Q: The target is a DUF424 family protein from a Candidatus Woesearchaeota archaeon: MNFIVAQKQGPHGIILIVTDKDLIGHLFSEGNKQLDLTKEFYHGEEKNKEQVKSILGQAQHLHVTGKHAVALGIEQNLIDPKRILWVQQVPHAEVVME

The starting antibody Fv, numbered sequentially along each chain, is: VH: EVQLVESGGGLVQPGGSLRLSCAASGFIFRVGATHWVRQAPGKGLEWVASINVLRDSTSYADSVKGRFTISADTSKNTAYLQMNSLRAEDTAVYYCARRPSNVPFGVLSGLAYWGQGTLVTVSS VL: DIQMTQSPSSLSASVGDRVTITCRASQSISSYLAWYQQKPGKAPKLLIYSASNLQSGVPSRFSGSRSGTDFTLTISSLQPEDFATYYCQQDFRTPWTFGQGTKVEIK

Co-folded model of the target and the binder:
Amino acid sequence: MNFIVAQKQGPHGIILIVTDKDLIGHLFSEGNKQLDLTKEFYHGEEKNKEQVKSILGQAQHLHVTGKHAVALGIEQNLIDPKRILWVQQVPHAEVVME
Amino acid sequence: EVQLVESGGGLVQPGGSLRLSCAASGFIFRVGATHWVRQAPGKGLEWVASINVLRDSTSYADSVKGRFTISADTSKNTAYLQMNSLRAEDTAVYYCARRPSNVPFGVLSGLAYWGQGTLVTVSS
Amino acid sequence: DIQMTQSPSSLSASVGDRVTITCRASQSISSYLAWYQQKPGKAPKLLIYSASNLQSGVPSRFSGSRSGTDFTLTISSLQPEDFATYYCQQDFRTPWTFGQGTKVEIK
């Protein structure tokens, strides 16, 4: 399983954006909720699970999108399963790690 | 439901010691920092110390450096403030506080979560 | 260290009044400023974060703004439950610092 990883400089440090590869370029919409993965914000480099695990601790702000990316965040005890946004069965979560 | 509960306050003589506890629940404790903020009777708010377990970092106000030590036990979801060499000016209600960690978009929140506070009185 | 100078120290107002409290930072803090409300015997309650973002559950009569190093909390139409002490706080850099507070009293 591979991910698309974007890394951006935010005001408090690194913003790390981890998305399931197969979701990139898609738009998901459900009622008033939307995940627009066509945006350049999500463009990045392909990394495998172990590469992603090695960099998660560097993030000040983490975005995870997709069942595998969110599951990885939960596995690493960074994502609260009770605070997941679901859009067309696609999970998304954000955490500010300070 | 997020909860923070302080304990360990009381009456102590100058030069004495106390250990405060901040028991946390309803969030992933190791994510984000825990902060101690105090308020002397009739006075304003003063930040005292912070701990971020994930980053292995602590910070302190100049007024308490060398006398206070902040620590945490993640297996108990509890932060601690060890206060040594207490002075009369340390008399205050001590609050623990945290930011929400799971927020949409990357805007850093303020201190939305506070405990009820615990009173420390340093008096002869 | 960053000093936060809050004004006024106190004010008297009537229900329905527009109330404005200001806070000036001694140096740039970008938008890293929060506003808190505190009632006697209670912990502070977050009203505004990042200068202008309204905290969940806080009434829309509260708003925050920034102009350079000057920050303003506005209560558009004061309600009986708004009589309290208000604090600004910078969270740009440790040591975090608070303004001295503004007590809003009934006229």

A: All structures and binding changes here are computed, and none has been confirmed by measurement.

Q: Heavy-chain A33 hydrogen-bonds through its backbone to target E98. Rate A33P as a modification to binding.

A: Neutral, the prediction says, so the starting design stays. Proline loses that bond but packs against E98, and heavy-chain N102 gains contacts with target L78, I79 and D80. Gains and losses may cancel.

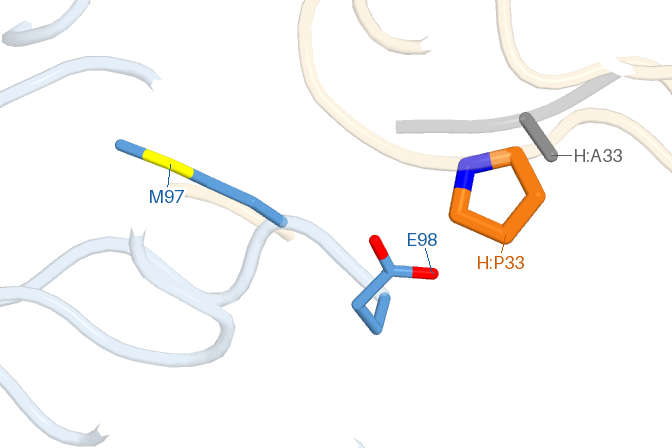
Heavy-chain A33P by target M97 and E98, with the old side chain gray, the new one orange and target residues blue. Each close-up shows one of several predicted models, with close polar atoms joined by dashes; the discussion ignores those that don't recur across predictions.

Q: Heavy-chain R30 hydrogen-bonds to the backbone of target Q76. Tell me what R30N does to affinity.

A: It lowers predicted affinity sharply, and the mutant has no reliable pose. Asparagine may be too short to reach that backbone.

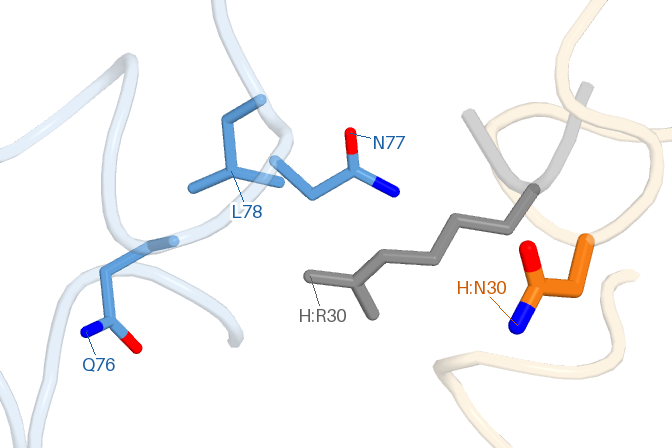
Heavy-chain R30N by target Q76, N77 and L78.

Q: Heavy-chain S101 and F105 make backbone hydrogen bonds to target V96 and E94 respectively, while heavy-chain L108 rests on target H12 and V96. Is binding lower or higher after S101Y, F105K and L108N together?

A: Much lower, as modelled, with no dependable complex. Tyrosine could crowd the backbone pairing and asparagine could weaken the nonpolar contact, but the three effects cannot be separated.

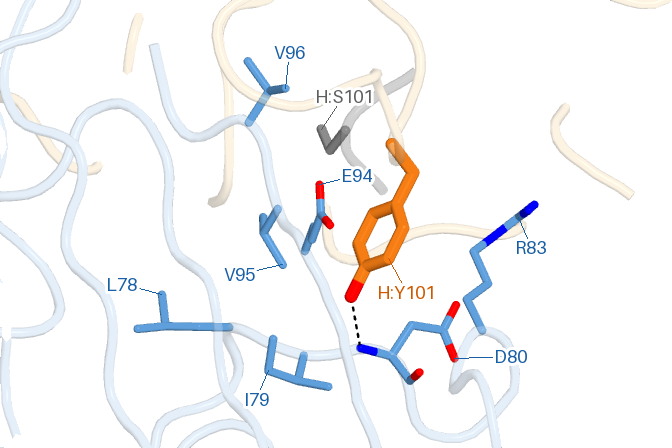
Heavy-chain S101Y near target E94, V95 and V96.

Q: Heavy-chain R99 forms a salt bridge with target E98. Is R99D likely to hurt the interaction?

A: Yes, it is predicted to hurt badly, leaving the pose uncertain. Aspartate presumably turns attraction into repulsion between two acids.

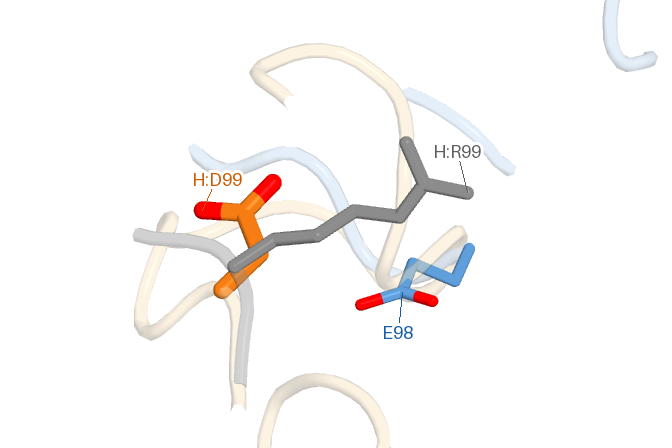
Heavy-chain R99D by target E98, with the mutant laid onto the earlier pose.

Q: Heavy-chain F105 has that backbone bond to target E94. Is the effect of F105R alone positive, negative, or null?

A: Positive in the prediction, making this the best design so far. Arginine hydrogen-bonds to the backbone of target Q34 and lies against L85, while heavy-chain N102 gains contacts with target L78, I79 and D80. Arginine probably suits the spot because its long stem can cover a leucine while its tip donates a hydrogen bond.

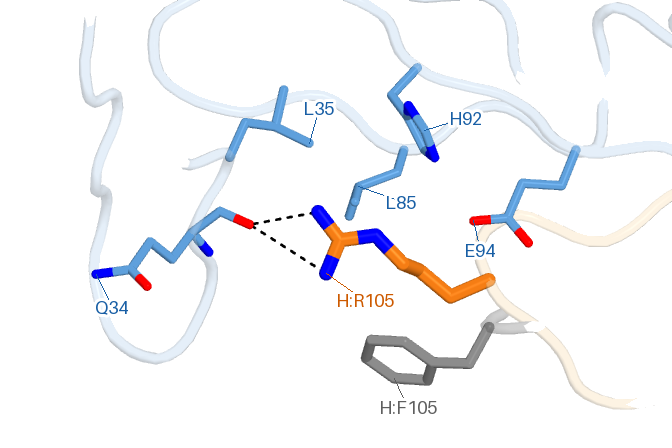
Heavy-chain F105R near target Q34, L85 and E94, with the old binder laid onto the new pose.

Q: Heavy-chain V103 packs against target E94 and pairs with its backbone. Describe the binding consequence of V103Y.

A: None, by prediction, so the swap is not kept. Tyrosine preserves the backbone bond and shifts its packing to target V96, apparently an even trade.

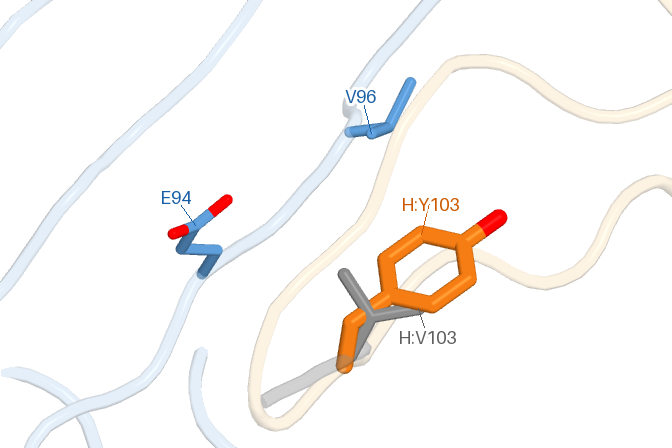
Heavy-chain V103Y by target E94 and V96.

Q: Heavy-chain I28 sits against target N77 through D80, heavy-chain P104 against target L85, and light-chain Y32 against target P11 and H12. Rate the combination of I28W, P104H and Y32Q.

A: Very harmful, the prediction says, and no convincing pose emerges. Added bulk, a looser loop or the lost aromatic ring could each contribute.

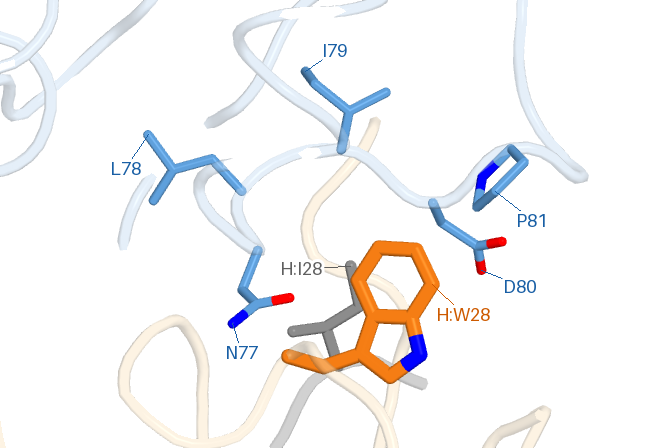
Heavy-chain I28W near target N77, L78, I79 and D80.

Q: Tell me what heavy-chain I28V alone, against that same target stretch, does to affinity.

A: It lowers predicted affinity greatly, with no trustworthy pose. Valine is just one carbon smaller, which suggests a need for snug packing, though the contacts hardly explain so large a drop.

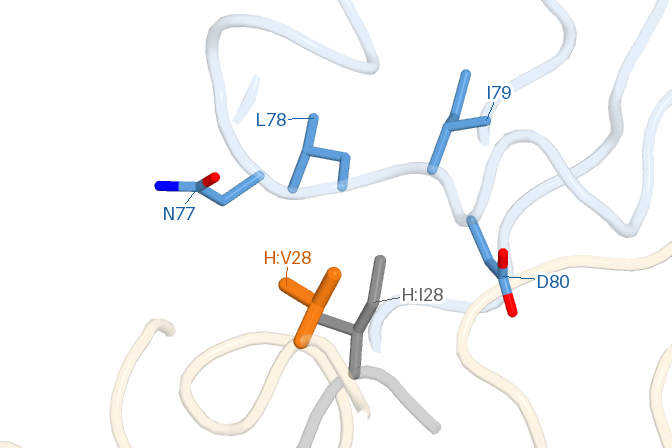
Heavy-chain I28V by target N77, L78, I79 and D80.

Q: Heavy-chain N102 hydrogen-bonds to the backbone of target L78 and D80, and packs against I79 and D80. Is binding lower or higher after N102L?

A: Far lower in the model, which cannot place the antibody reliably. Leucine is similar in size but has no amide, so it likely leaves those backbone groups without a partner.

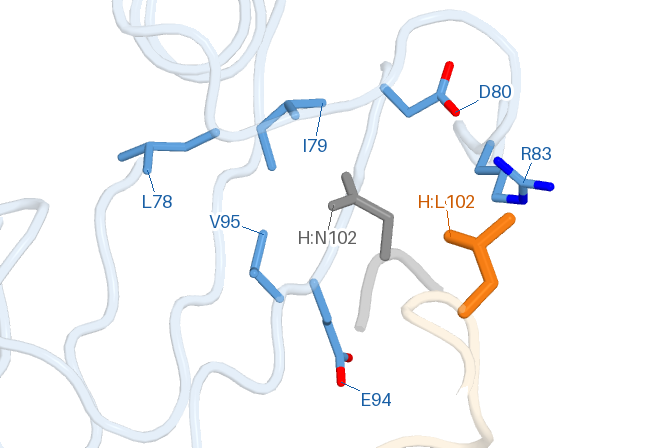
Heavy-chain N102L near target L78, I79 and D80, with the mutant laid onto the earlier pose.

Q: Heavy-chain A33 and V103 touch and hydrogen-bond to target E98 and E94 respectively, and light-chain F92 grazes target H12. Are A33V, V103Y and F92Y together likely to hurt?

A: No, they are predicted to help, and all three enter the best design so far. Heavy-chain V33 packs against target E98 without the backbone bond, heavy-chain Y103 keeps its bond and reaches target V96, and light-chain Y92 still only grazes target H12. Heavy-chain R55 gains a bond to the backbone of target G57, while heavy-chain N52 and N102 lose theirs to target M97 and D80.

V103Y alone looked neutral, so the other swaps or the combination presumably matter. The contacts do not settle which.

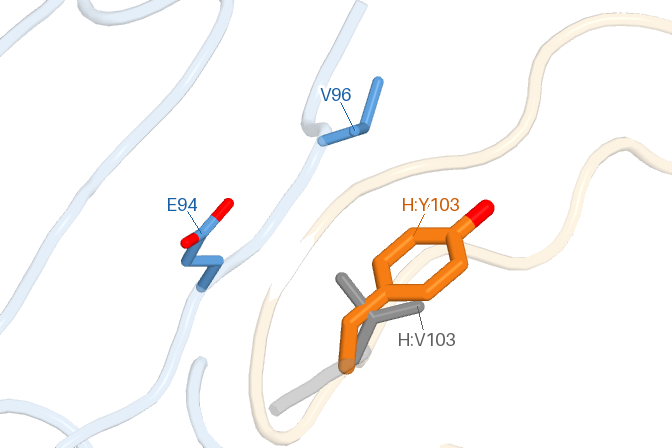
Heavy-chain V103Y by target E94 and V96.

Q: Heavy-chain V31 touches target L78 and M97. Heavy-chain N102 bonds to target L78 and touches D80 and R83, and heavy-chain P104 touches target R83 and L85. Is the joint effect of V31T, N102V and P104R positive, negative, or null?

A: Strongly negative in the prediction, with the pose unresolved. Losing the amide echoes N102L, but a polar threonine against nonpolar residues, or an arginine beside target R83, could also cost.

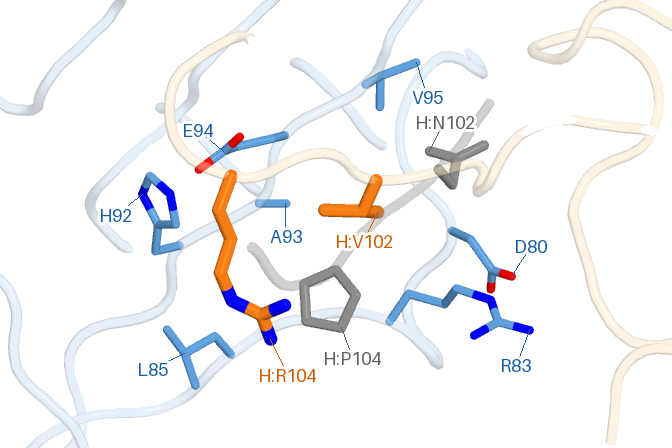
Heavy-chain N102V and P104R near target D80, R83 and L85.

Q: Heavy-chain G106 makes a backbone hydrogen bond to target E94. Describe the consequence of G106A.

A: Decline, predicted to be steep. Alanine loses the bond and only brushes target E94, V95 and V96. Heavy-chain Y103, P104 and R105 lose contacts with target V96, R83 and Q34 respectively, though heavy-chain L108 gains one with target H12. The loop may need glycine's small size or backbone freedom.

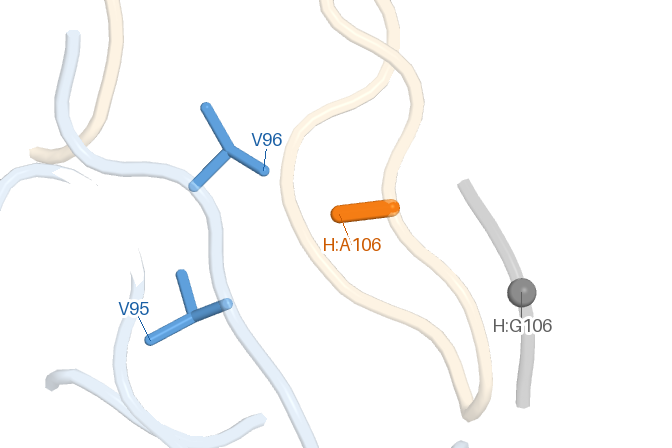
Heavy-chain G106A by target V95 and V96, with the old binder laid onto the new pose.

Q: Heavy-chain G32 lightly touches target M97 and E98. Heavy-chain S101 pairs with the backbone of target V96, and heavy-chain Y103 with that of target E94 while touching V96. Rate G32K, S101P and Y103L together.

A: Severely harmful, as computed, with no credible pose. Proline lacks a backbone NH and could disrupt the pairing, and lysine may not fit where glycine sat, but neither is isolated.

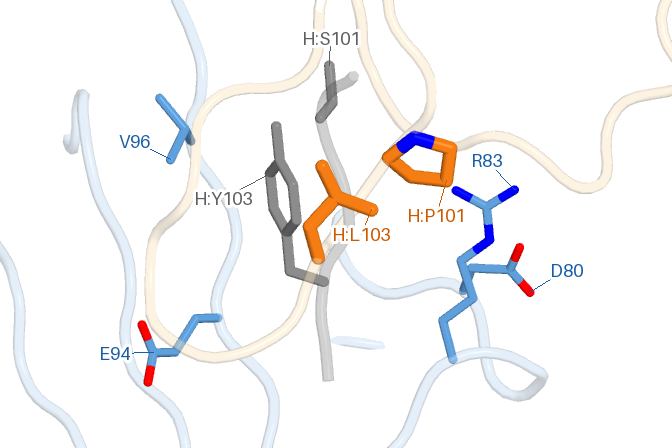
Heavy-chain Y103L and S101P near target E94 and V96.

Q: Heavy-chain V33 packs against target E98. Tell me what V33L does to affinity.

A: It raises predicted affinity and joins the best design so far. Leucine keeps the packing and restores the backbone bond to E98, and heavy-chain N52 regains its bond to the backbone of target M97. Leucine branches farther from the backbone than valine, perhaps allowing that bond while offering more surface than alanine.

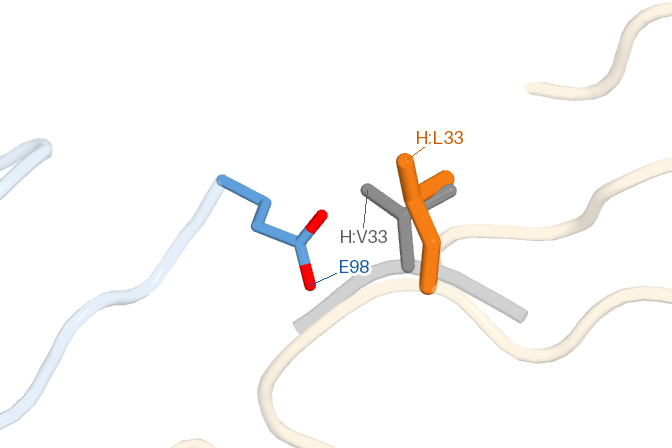
Heavy-chain V33L by target E98.

Q: Heavy-chain R30 now bonds to the backbone of target Q76 and N77. Is binding lower or higher after R30S?

A: Much lower, by prediction, and the pose is unreliable. Like asparagine, serine is polar but short, so arginine's reach or charge seems to matter.

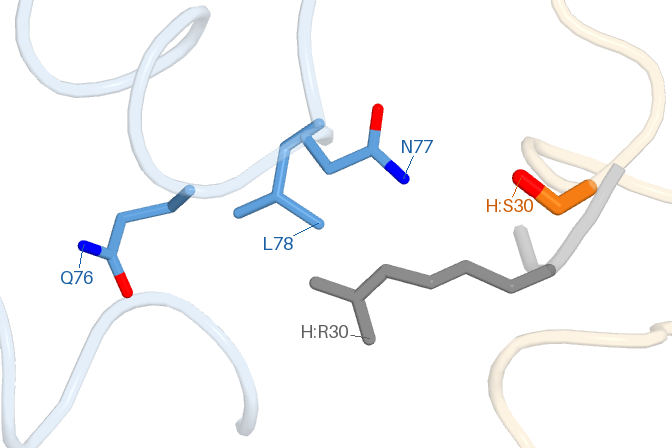
Heavy-chain R30S by target Q76, N77 and L78.

Q: Heavy-chain R99 holds the salt bridge to target E98, heavy-chain S101 pairs with target V96, and light-chain Y32 packs and hydrogen-bonds with target H12. Are R99Y, S101H and Y32H together likely to hurt?

A: Yes, they are expected to hurt considerably, and no firm pose results. Removing the positive charge fits the R99D result, although either histidine may share the blame.

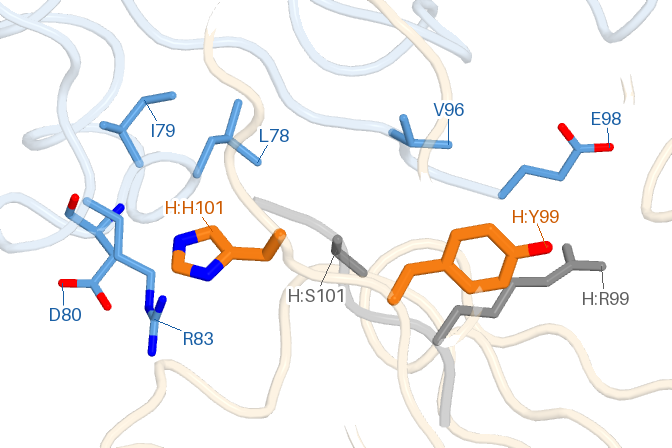
Heavy-chain S101H and R99Y near target V96 and E98.

Q: Heavy-chain N102 bonds to target L78 and D80, heavy-chain Y103 contacts target E94 and V96, and heavy-chain P104 lies on target R83, I84 and L85. Is the joint effect of N102G, Y103Q and P104L positive, negative, or null?

A: Heavily negative in the model, with no settled pose. Removing the amide, the aromatic ring and proline's rigidity together plausibly unsettles the loop, but their shares are unknown.

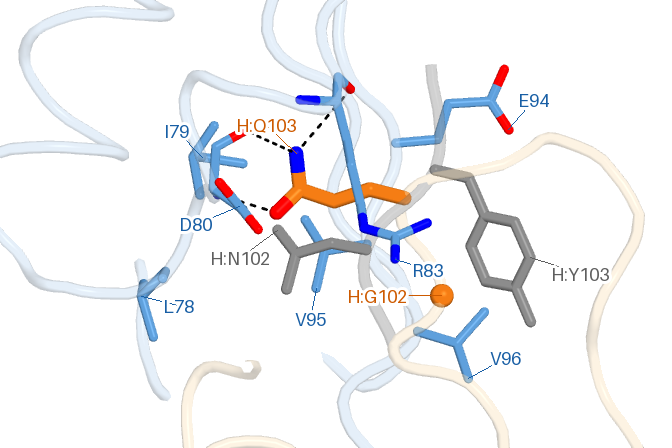
Heavy-chain Y103Q and N102G near target L78, D80, E94 and V96.

Q: Which design is best overall?

A: The one carrying heavy-chain A33L, V103Y and F105R with light-chain F92Y. It is predicted to bind far better than the start, with a confidently modelled interface. Its sequence is: VH: EVQLVESGGGLVQPGGSLRLSCAASGFIFRVGLTHWVRQAPGKGLEWVASINVLRDSTSYADSVKGRFTISADTSKNTAYLQMNSLRAEDTAVYYCARRPSNYPRGVLSGLAYWGQGTLVTVSS VL: DIQMTQSPSSLSASVGDRVTITCRASQSISSYLAWYQQKPGKAPKLLIYSASNLQSGVPSRFSGSRSGTDFTLTISSLQPEDFATYYCQQDYRTPWTFGQGTKVEIK

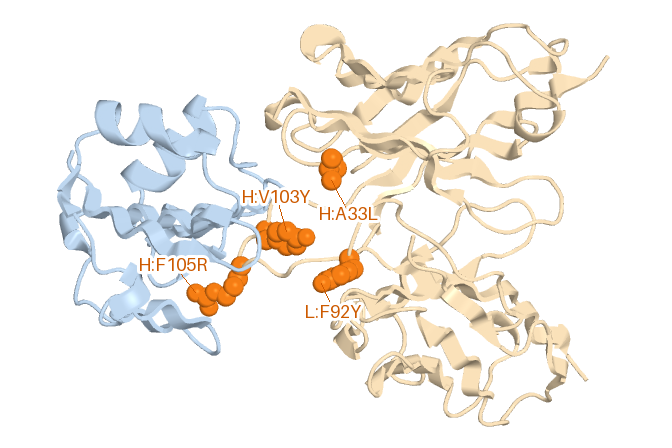
The final complex, with the target pale blue, the binder pale orange and side chains that differ from the start as orange spheres.

Q: What does this target want from a binder?

A: The predictions favor a heavy-chain CDR3 that hydrogen-bonds along the target strand at E94 and V96, using the backbone of heavy-chain S101, Y103 and G106. Position 106 favors glycine, while 103 accepts valine or tyrosine. Heavy-chain R105 extends the contact to target Q34 and L85.

Around target Q76 to D80, they favor a long hydrogen-bond donor at heavy-chain R30, snug nonpolar packing at I28 and an amide at N102. At target E98, they favor a positive charge from heavy-chain R99 and packing from L33. Heavy-chain V31, S101 and P104 and light-chain Y32 also make contacts, but they change only in groups, so their individual needs remain uncertain.

On the heavy chain, the predictions argue against shortening R30 or I28, putting an acid at 99, making 102 nonpolar, or adding even a methyl group at 106.